# Substitutions in a minibinder against a Bacteroidota Peptidase A2 domain-containing protein

The target is a Peptidase A2 domain-containing protein from Bacteroidota.

Target sequence: MTSLKLIQLNFSTGGYNLLARVIINGKPALFLVDTGSAQTVLDTDHMQKFVSQTELKRNARKNLAPGSTSVYSYIANIETLEIGSIVIKDYKATAVDLSHINRAFRGMGNPQVDGLLGCDLLRHCKATLKFEERVLELGALVEPTEAAQNAIIE

Starting design: DKAEKFLKARLKYHKVEVDPERNEITPKVRPDATEEDYEEFIKQFDKLSSDEIFDIYERLLDGEDKDFQKILKKGNQ

Computed backbone of the complex, before any changes:
Amino acid sequence: MTSLKLIQLNFSTGGYNLLARVIINGKPALFLVDTGSAQTVLDTDHMQKFVSQTELKRNARKNLAPGSTSVYSYIANIETLEIGSIVIKDYKATAVDLSHINRAFRGMGNPQVDGLLGCDLLRHCKATLKFEERVLELGALVEPTEAAQNAIIE
Amino acid sequence: DKAEKFLKARLKYHKVEVDPERNEITPKVRPDATEEDYEEFIKQFDKLSSDEIFDIYERLLDGEDKDFQKILKKGNQ
Repeated sequence: MTSLKLIQLNFSTGGYNLLARVIINGKPALFLVDTGSAQTVLDTDHMQKFVSQTELKRNARKNLAPGSTSVYSYIANIETLEIGSIVIKDYKATAVDLSHINRAFRGMGNPQVDGLLGCDLLRHCKATLKFEERVLELGALVEPTEAAQNAIIE
Repeated sequence: DKAEKFLKARLKYHKVEVDPERNEITPKVRPDATEEDYEEFIKQFDKLSSDEIFDIYERLLDGEDKDFQKILKKGNQ
């Protein structure tokens, strides 16, 4: 069992934002905890901090194709993703344009976020969100089922 | 120090409530804040990475950085 402390940033307009620091390919990343998202995502513009030039070039060509959409249109391989003491290897990250969130965050002085921490990883890590204590408790590592491995490791 | 400049500029634009027991930070725009206060705040914000800004918030919540606590108390007055 491990835990990850979250920082809650409150906005005067009633927004509540739980922020978590994780490590992607050895580099610090800031995620917004989002139980409303089925999948964890990385911001398209921020991906270059974490993924290889080969992955960036492949994703850039995919975005230039006629008829393509930017929402969940491509996947990048993350060699290591560390959440607290849990290490996930070869995670397939979905890229999403989060610029609208980050523009709002900049105006309010919130840190820019690199991604959204979604239900796929929360479930995989058997997370318990202790809202009152601002803690994300993560269960002991459990070998994924074959279906979960295909969704996370592939 | 970039961190102290950012915190001072932020406190001129926002009143910043820090609750270490709940690990919460609540910035509220001051009623008397000016456009110049906002522009200076954004200028200092833009000089820092997201990790640096997050570290400033962790140091505020930790309460052990005496220079930060002094700046926070004076700026919230």

All the structures and binding effects described here are computed predictions; none has been measured.

## R22M

The first mutant carries R22M, in the loop just before the binder's strand 2. Compared with the template, meaning the best design so far (here the starting design), it is predicted to be neutral, so the template stays. R22 forms a salt bridge with target E132 but also sits near the like-charged R134. M22 gives up the salt bridge and keeps the backbone hydrogen bond to R134. Losing an attraction and a repulsion together may roughly balance out.

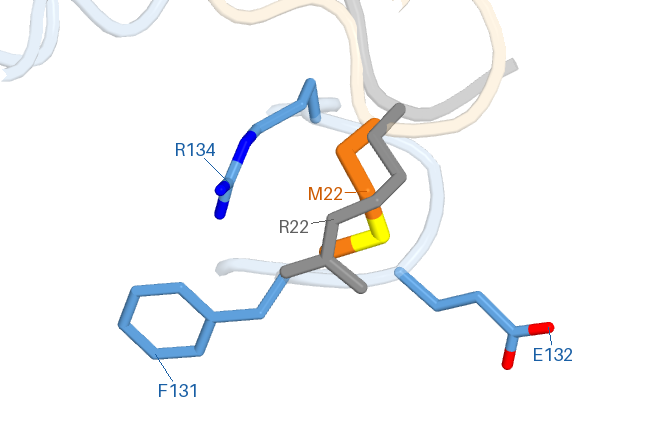
Close-up of R22M, with the old side chain in gray, the new one in orange and target residues F131, E132 and R134 in blue. In every panel, a dashed line is a polar contact in that particular model; the discussion ignores those that don't recur across predictions.

## P27K

P27K replaces a proline in strand 2. The substitution is predicted to be helpful, and the mutant becomes the template. P27 makes only slight contact with target N10 and S12. K27 pairs with both through its backbone, and its side chain hydrogen-bonds to N110 and to the backbone of N10 while resting against F11 and M108. Binder F41 loses its contact with M108. A likely reason for the gain is that proline has no backbone NH to offer a neighboring strand, whereas lysine does.

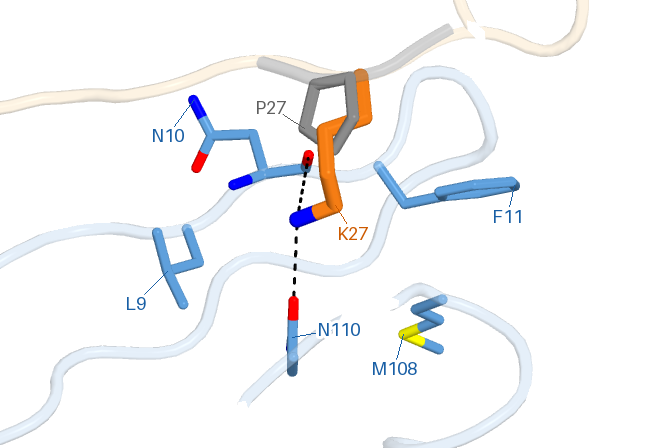
Close-up of P27K, with target residues L9, N10, F11, M108 and N110.

## D55E

D55E lengthens an acidic side chain in helix 3 without changing its charge. It is computed to make no real difference, and the template is kept. D55 forms a salt bridge with target R21, while E55 has no lasting contact with the target. Binder E58 also loses its salt bridge with R21, and K28 its contact with S12, while Y57 gains one with G109. The prediction suggests that these particular charge pairs add little on their own.

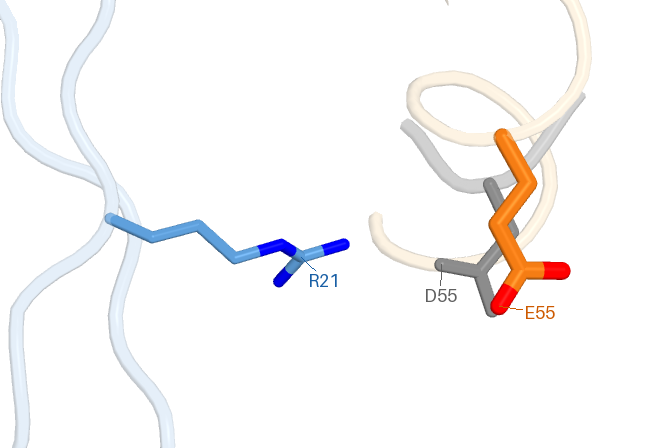
Close-up of D55E, with target residue R21.

## R10L and E24K

This mutant combines R10L in helix 1 with E24K in strand 2. Together they are predicted to boost binding by a large margin, and the double mutant becomes the template. On paper the exchange looks poor. R10 hydrogen-bonds to the backbone of target M108 and lies against G109, whereas L10 has no steady contact. E24 has a salt bridge with R134 and a hydrogen bond to N10; K24 keeps only its contact with Q8 and brings a like charge near R134.

Elsewhere, binder V29 now meets F11, F41 reaches G107 and Y57 touches G109, while T26 and K27 lose some contacts with N10 and F11. These changes don't clearly explain the size of the gain, and the pair alone cannot say which substitution is responsible.

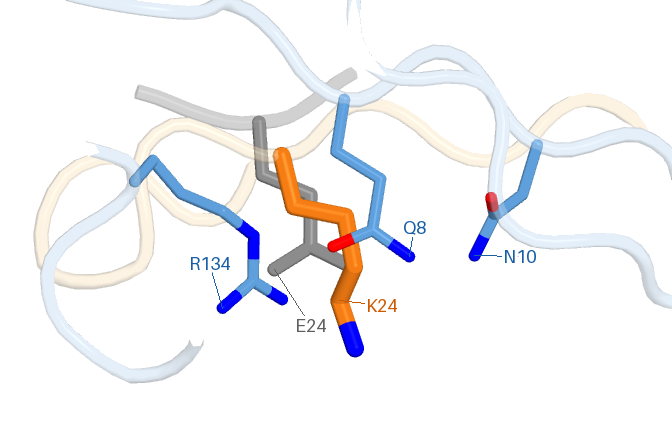
Close-up of E24K, with target residues Q8, N10 and R134.

## D51Y and I53P

Here two helix 3 positions change at once, D51Y and I53P. The pair is expected to hurt binding badly, so the template remains. D51 has a salt bridge with target R21 and I53 a hydrophobic contact with P111; neither Y51 nor P53 holds a steady contact, and the binder's predicted placement shifts. Proline tends to disrupt helices, which may contribute, but the two effects cannot be separated here.

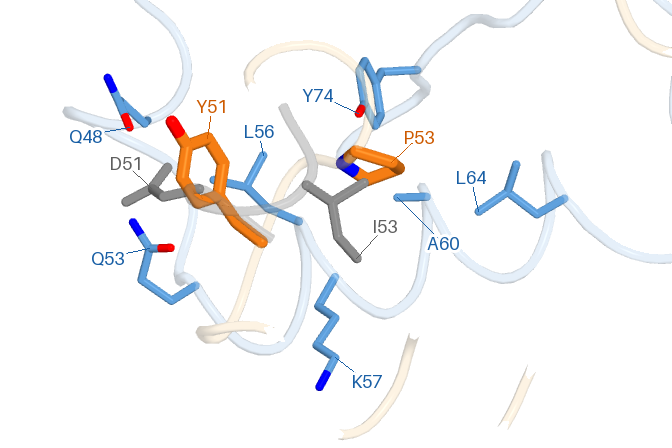
Close-up of D51Y and I53P, with the old binder laid onto the new pose and target residues Q48, Q53, L56, K57, A60, L64 and Y74.

## I25W

I25W puts a much larger, aromatic side chain in the middle of strand 2. It is computed to be highly unfavorable, and the template holds. Yet the listed contacts are the same before and after: backbone pairing with target Q8 and N10, and a side chain resting on L9. The contacts therefore don't explain the loss; tryptophan's bulk is a possible cause, no more.

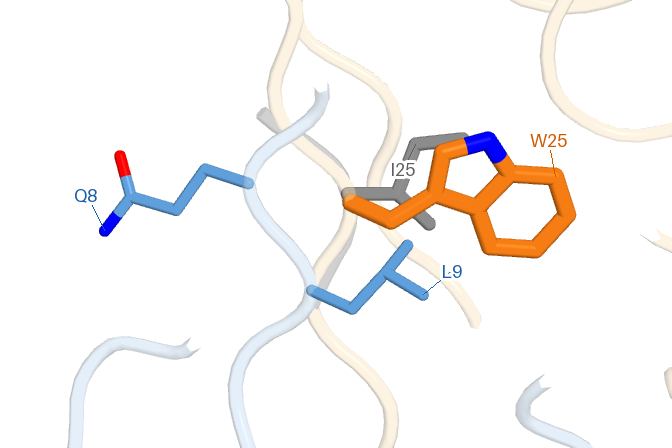
Close-up of I25W, with target residues Q8 and L9.

## F41Y

F41Y adds a hydroxyl to an aromatic ring in helix 2. The mutant is predicted to bind about as well as the template, which is retained. F41 lies against target G107 and G109. Y41 keeps the contact with G109 and adds hydrogen bonds to the backbone of R106 and G109, while nearby F45 loses its own contact with G109. Keeping the aromatic ring probably preserves most of what this position provides.

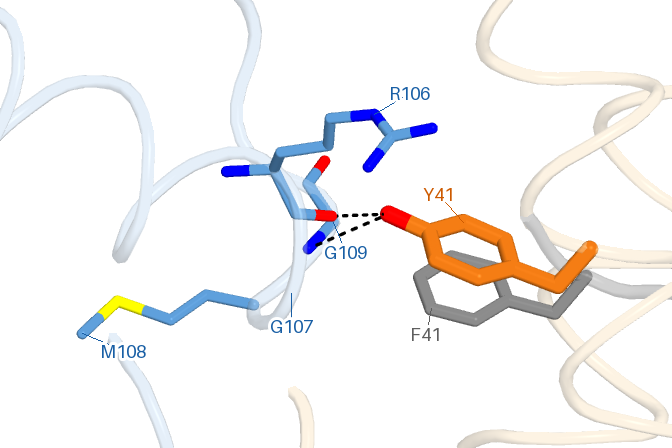
Close-up of F41Y, with target residues R106, G107, M108 and G109.

## F41S and Y57V

This mutant removes two aromatic rings, through F41S in helix 2 and Y57V in helix 3. The combination is predicted to diminish binding severely, and the template is unchanged. F41 covers target G107 and G109; Y57 touches L9, G109 and P111 and hydrogen-bonds to the backbone of G109. With both replaced, the model no longer places the binder reliably. Loss of aromatic surface is a reasonable explanation, though the share of each substitution is unknown.

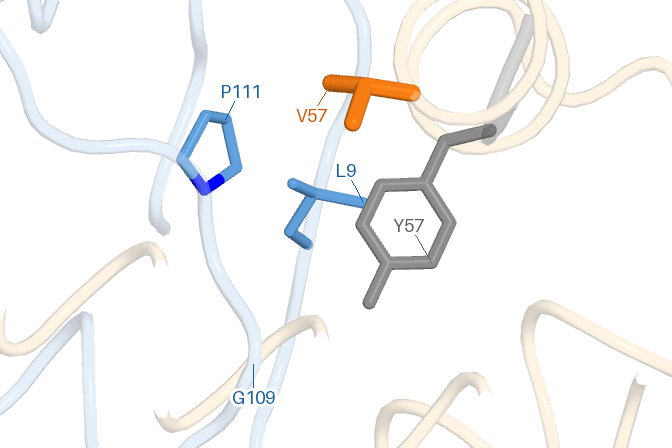
Close-up of Y57V, with the variant laid onto the earlier design's pose and target residues L9, G109 and P111.

## S50D

S50D introduces a negative charge in helix 3. It is expected to hurt a great deal, so the template stands. S50 is small and polar; it hydrogen-bonds to the backbone of target Q112 and sits against P111 and Q112. D50 instead forms a salt bridge with R61, in a different predicted pose. The added charge may favor that other arrangement over the original one.

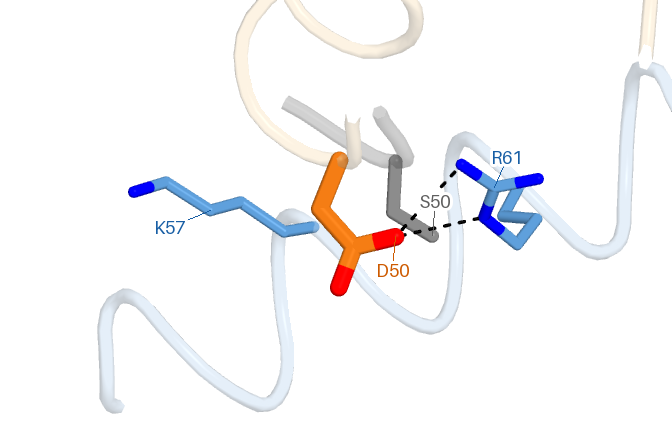
Close-up of S50D, with the old binder laid onto the new pose and target residues K57 and R61.

## R22N

R22N returns to the loop before strand 2, this time with a shorter, uncharged polar side chain. Its predicted effect is negligible, and the template carries on. As with R22M, the salt bridge to target E132 disappears and the backbone hydrogen bond to R134 survives. The side chain's charge seems to matter little here.

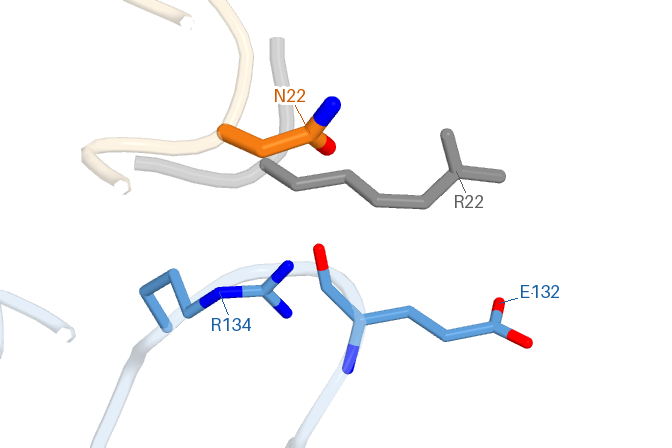
Close-up of R22N, with target residues E132 and R134.

## N23L

N23L exchanges a polar side chain for a greasy one at the start of strand 2. The substitution is computed to be strongly unfavorable, and the template is kept. N23 hydrogen-bonds through its side chain to the backbone of target L6, pairs with Q8 through its own backbone, and lies against R134. For L23 there is no dependable predicted pose. Leucine's side chain cannot hydrogen-bond, which probably costs the link to L6.

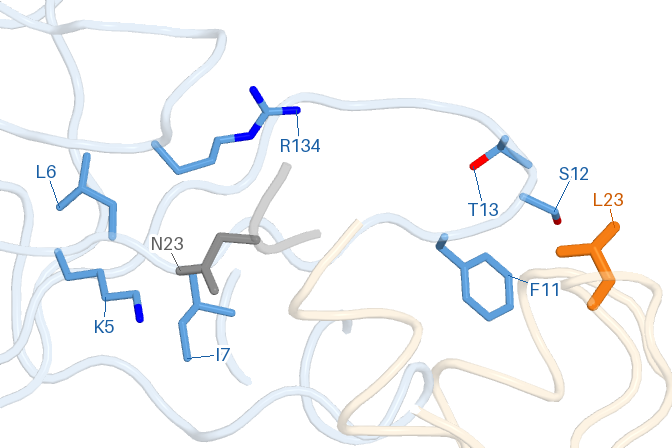
Close-up of N23L, with the variant laid onto the earlier design's pose and target residues K5, L6, I7, F11, S12, T13 and R134.

## S50Y

S50Y tests a large aromatic side chain at the helix 3 serine. It is predicted to be very harmful, so the template remains in place. Y50 meets target I7 and R21 instead of P111 and Q112, and the hydrogen bond to the Q112 backbone is gone. Contacts from binder K27, V29 and F45 are lost too. Tyrosine is probably too big for the serine's place.

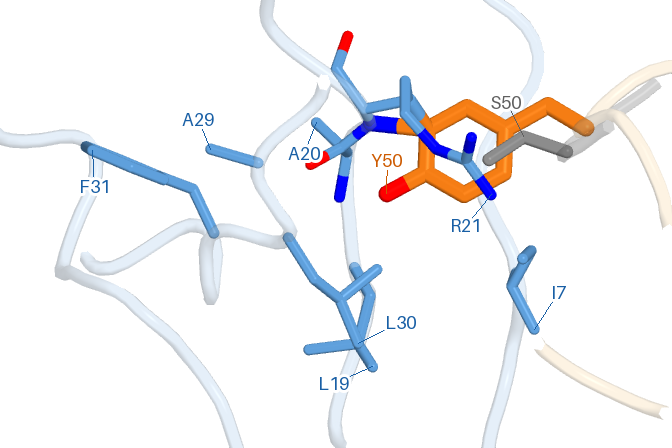
Close-up of S50Y, with the old binder laid onto the new pose and target residues I7, L19, A20, R21, A29, L30 and F31.

## I25Q

I25Q makes the central strand 2 position polar. Binding is predicted to fall sharply, and the template does not change. I25's pairing with target Q8 and N10 and its contact with L9 all vanish, the pose shifts, and V29 loses F11. A polar side chain is a poor match for the hydrophobic L9, which may be part of the reason.

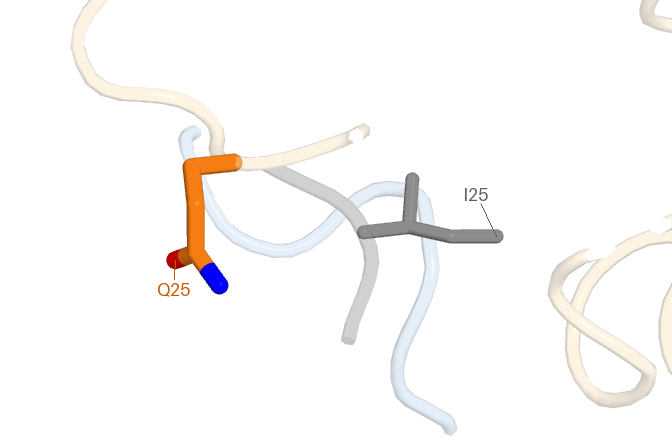
Close-up of I25Q, with the old binder laid onto the new pose and no target residue near enough to be drawn.

## D51A

D51A trims an acidic helix 3 side chain to a methyl group. It is predicted to be harmless, with no gain to carry forward. D51's salt bridge with target R21 is reduced to a faint contact. This suggests that losing the charge does not by itself account for the damage in the D51Y and I53P pair.

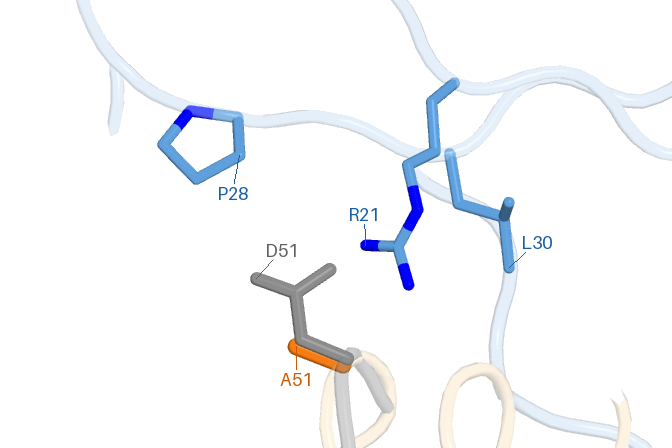
Close-up of D51A, with target residues R21, P28 and L30.

## H14A

H14A shortens a side chain in strand 1. The computed effect is close to nil, and the template is retained. H14 only grazes target F11, G107 and M108, and A14 has no steady contact. Around it, K27 gains contacts with F11 and the M108 backbone, while F41, F54 and E58 each lose one. A side chain with so little contact probably has little to lose.

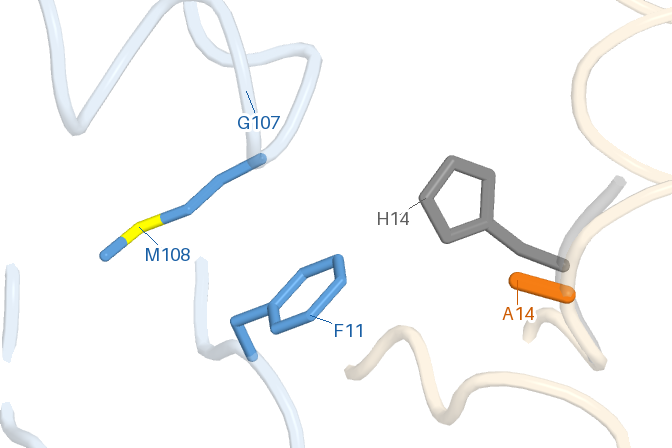
Close-up of H14A, with target residues F11, G107 and M108.

## K27P

K27P puts proline back in strand 2, now in the current template. It is expected to hurt, and the template keeps its lysine. K27 pairs with target N10 and S12 through its backbone, hydrogen-bonds to N110 and lies against G109. P27 retains the pairing with S12 and touches F11, but the links to N10 and N110 are lost. This mirrors P27K, and proline's missing NH again offers a likely reason.

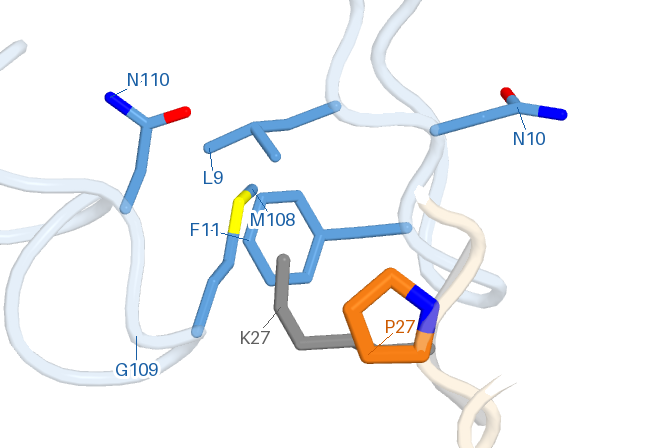
Close-up of K27P, with target residues L9, N10, F11, M108, G109 and N110.

## R22E

R22E reverses the charge in the loop before strand 2. The mutant is predicted to match the template, which stays. E22 gives up the salt bridge with target E132 and forms one with R134, and the backbone hydrogen bond to R134 persists. One salt bridge replaces another, which fits the unchanged prediction.

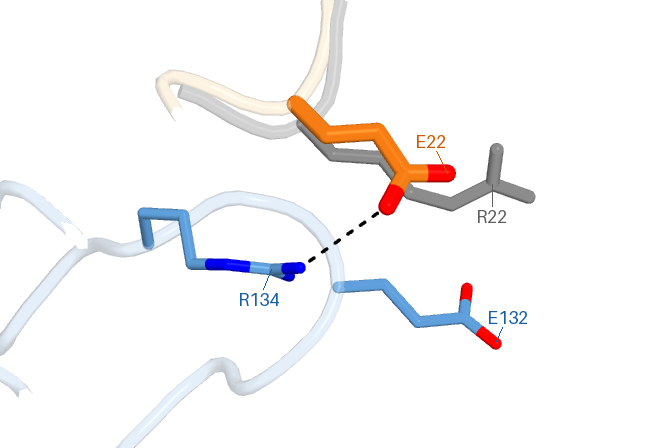
Close-up of R22E, with target residues E132 and R134.

## K24E

K24E restores glutamate in strand 2 while leaving L10 in place. It is predicted to be helpful, and the mutant becomes the template. K24 sits near the like-charged target R134; E24 forms a salt bridge with it, hydrogen-bonds to N10 and touches both Q8 and N10. T26 also regains its hydrogen bond to N10. Opposite charges attract, a simple reason for the gain. It also implies that E24K was not the source of the earlier improvement, which points to R10L.

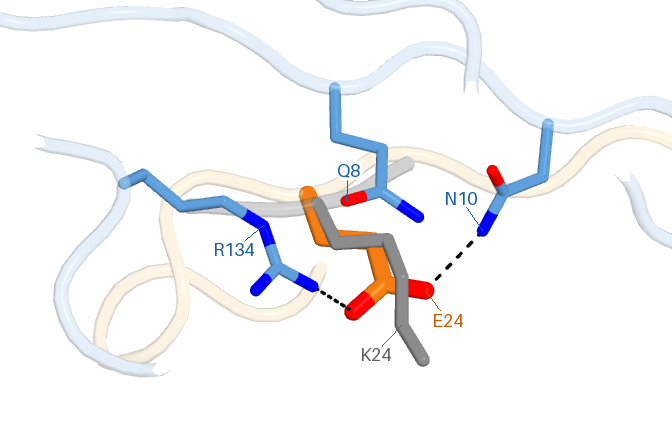
Close-up of K24E, with target residues Q8, N10 and R134.

## The best design

The best design by prediction is this last mutant, which differs from the start only by R10L and P27K and is predicted to bind far better.

Best design: DKAEKFLKALLKYHKVEVDPERNEITKKVRPDATEEDYEEFIKQFDKLSSDEIFDIYERLLDGEDKDFQKILKKGNQ

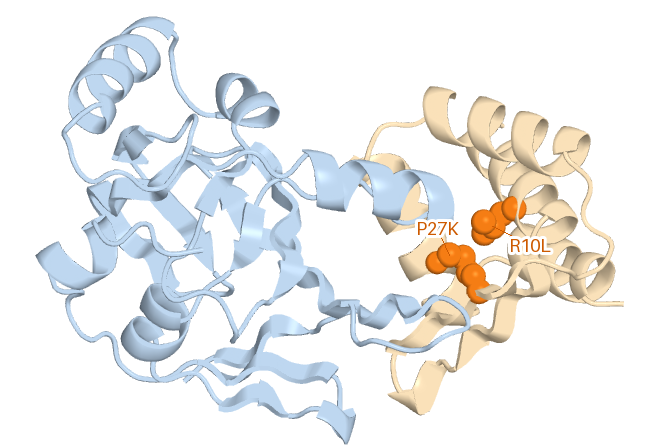
The whole final complex, with the target in pale blue, the binder in pale orange and the side chains that differ from the start as orange spheres.

## What this target wants from a binder

The predictions favor a binder whose strand 2 pairs with target residues L6 to S12. Within it, position 23 favors asparagine over leucine, and position 24 favors an acid facing R134 over a lysine. Position 25 favors isoleucine; both a bulky aromatic and a polar side chain are predicted to fail there. Position 27 favors lysine, and proline is best avoided.

On the helices, position 50 favors a small, polar, uncharged serine near Q112. Position 41 accepts phenylalanine or tyrosine over the G107 to G109 stretch. Aromatic rings at 41 and 57 look valuable, though they were only removed together. Proline at 53 is suspect, but it was tested only alongside D51Y. At position 10, leucine is favored over arginine for reasons the contacts don't reveal.

Other positions look forgiving. Residue 22 tolerates every side chain tried, and D55E, D51A and H14A change little. Single salt bridges to R21 therefore seem a weaker investment than sound strand pairing and well-fitted side chains at 25 and 50.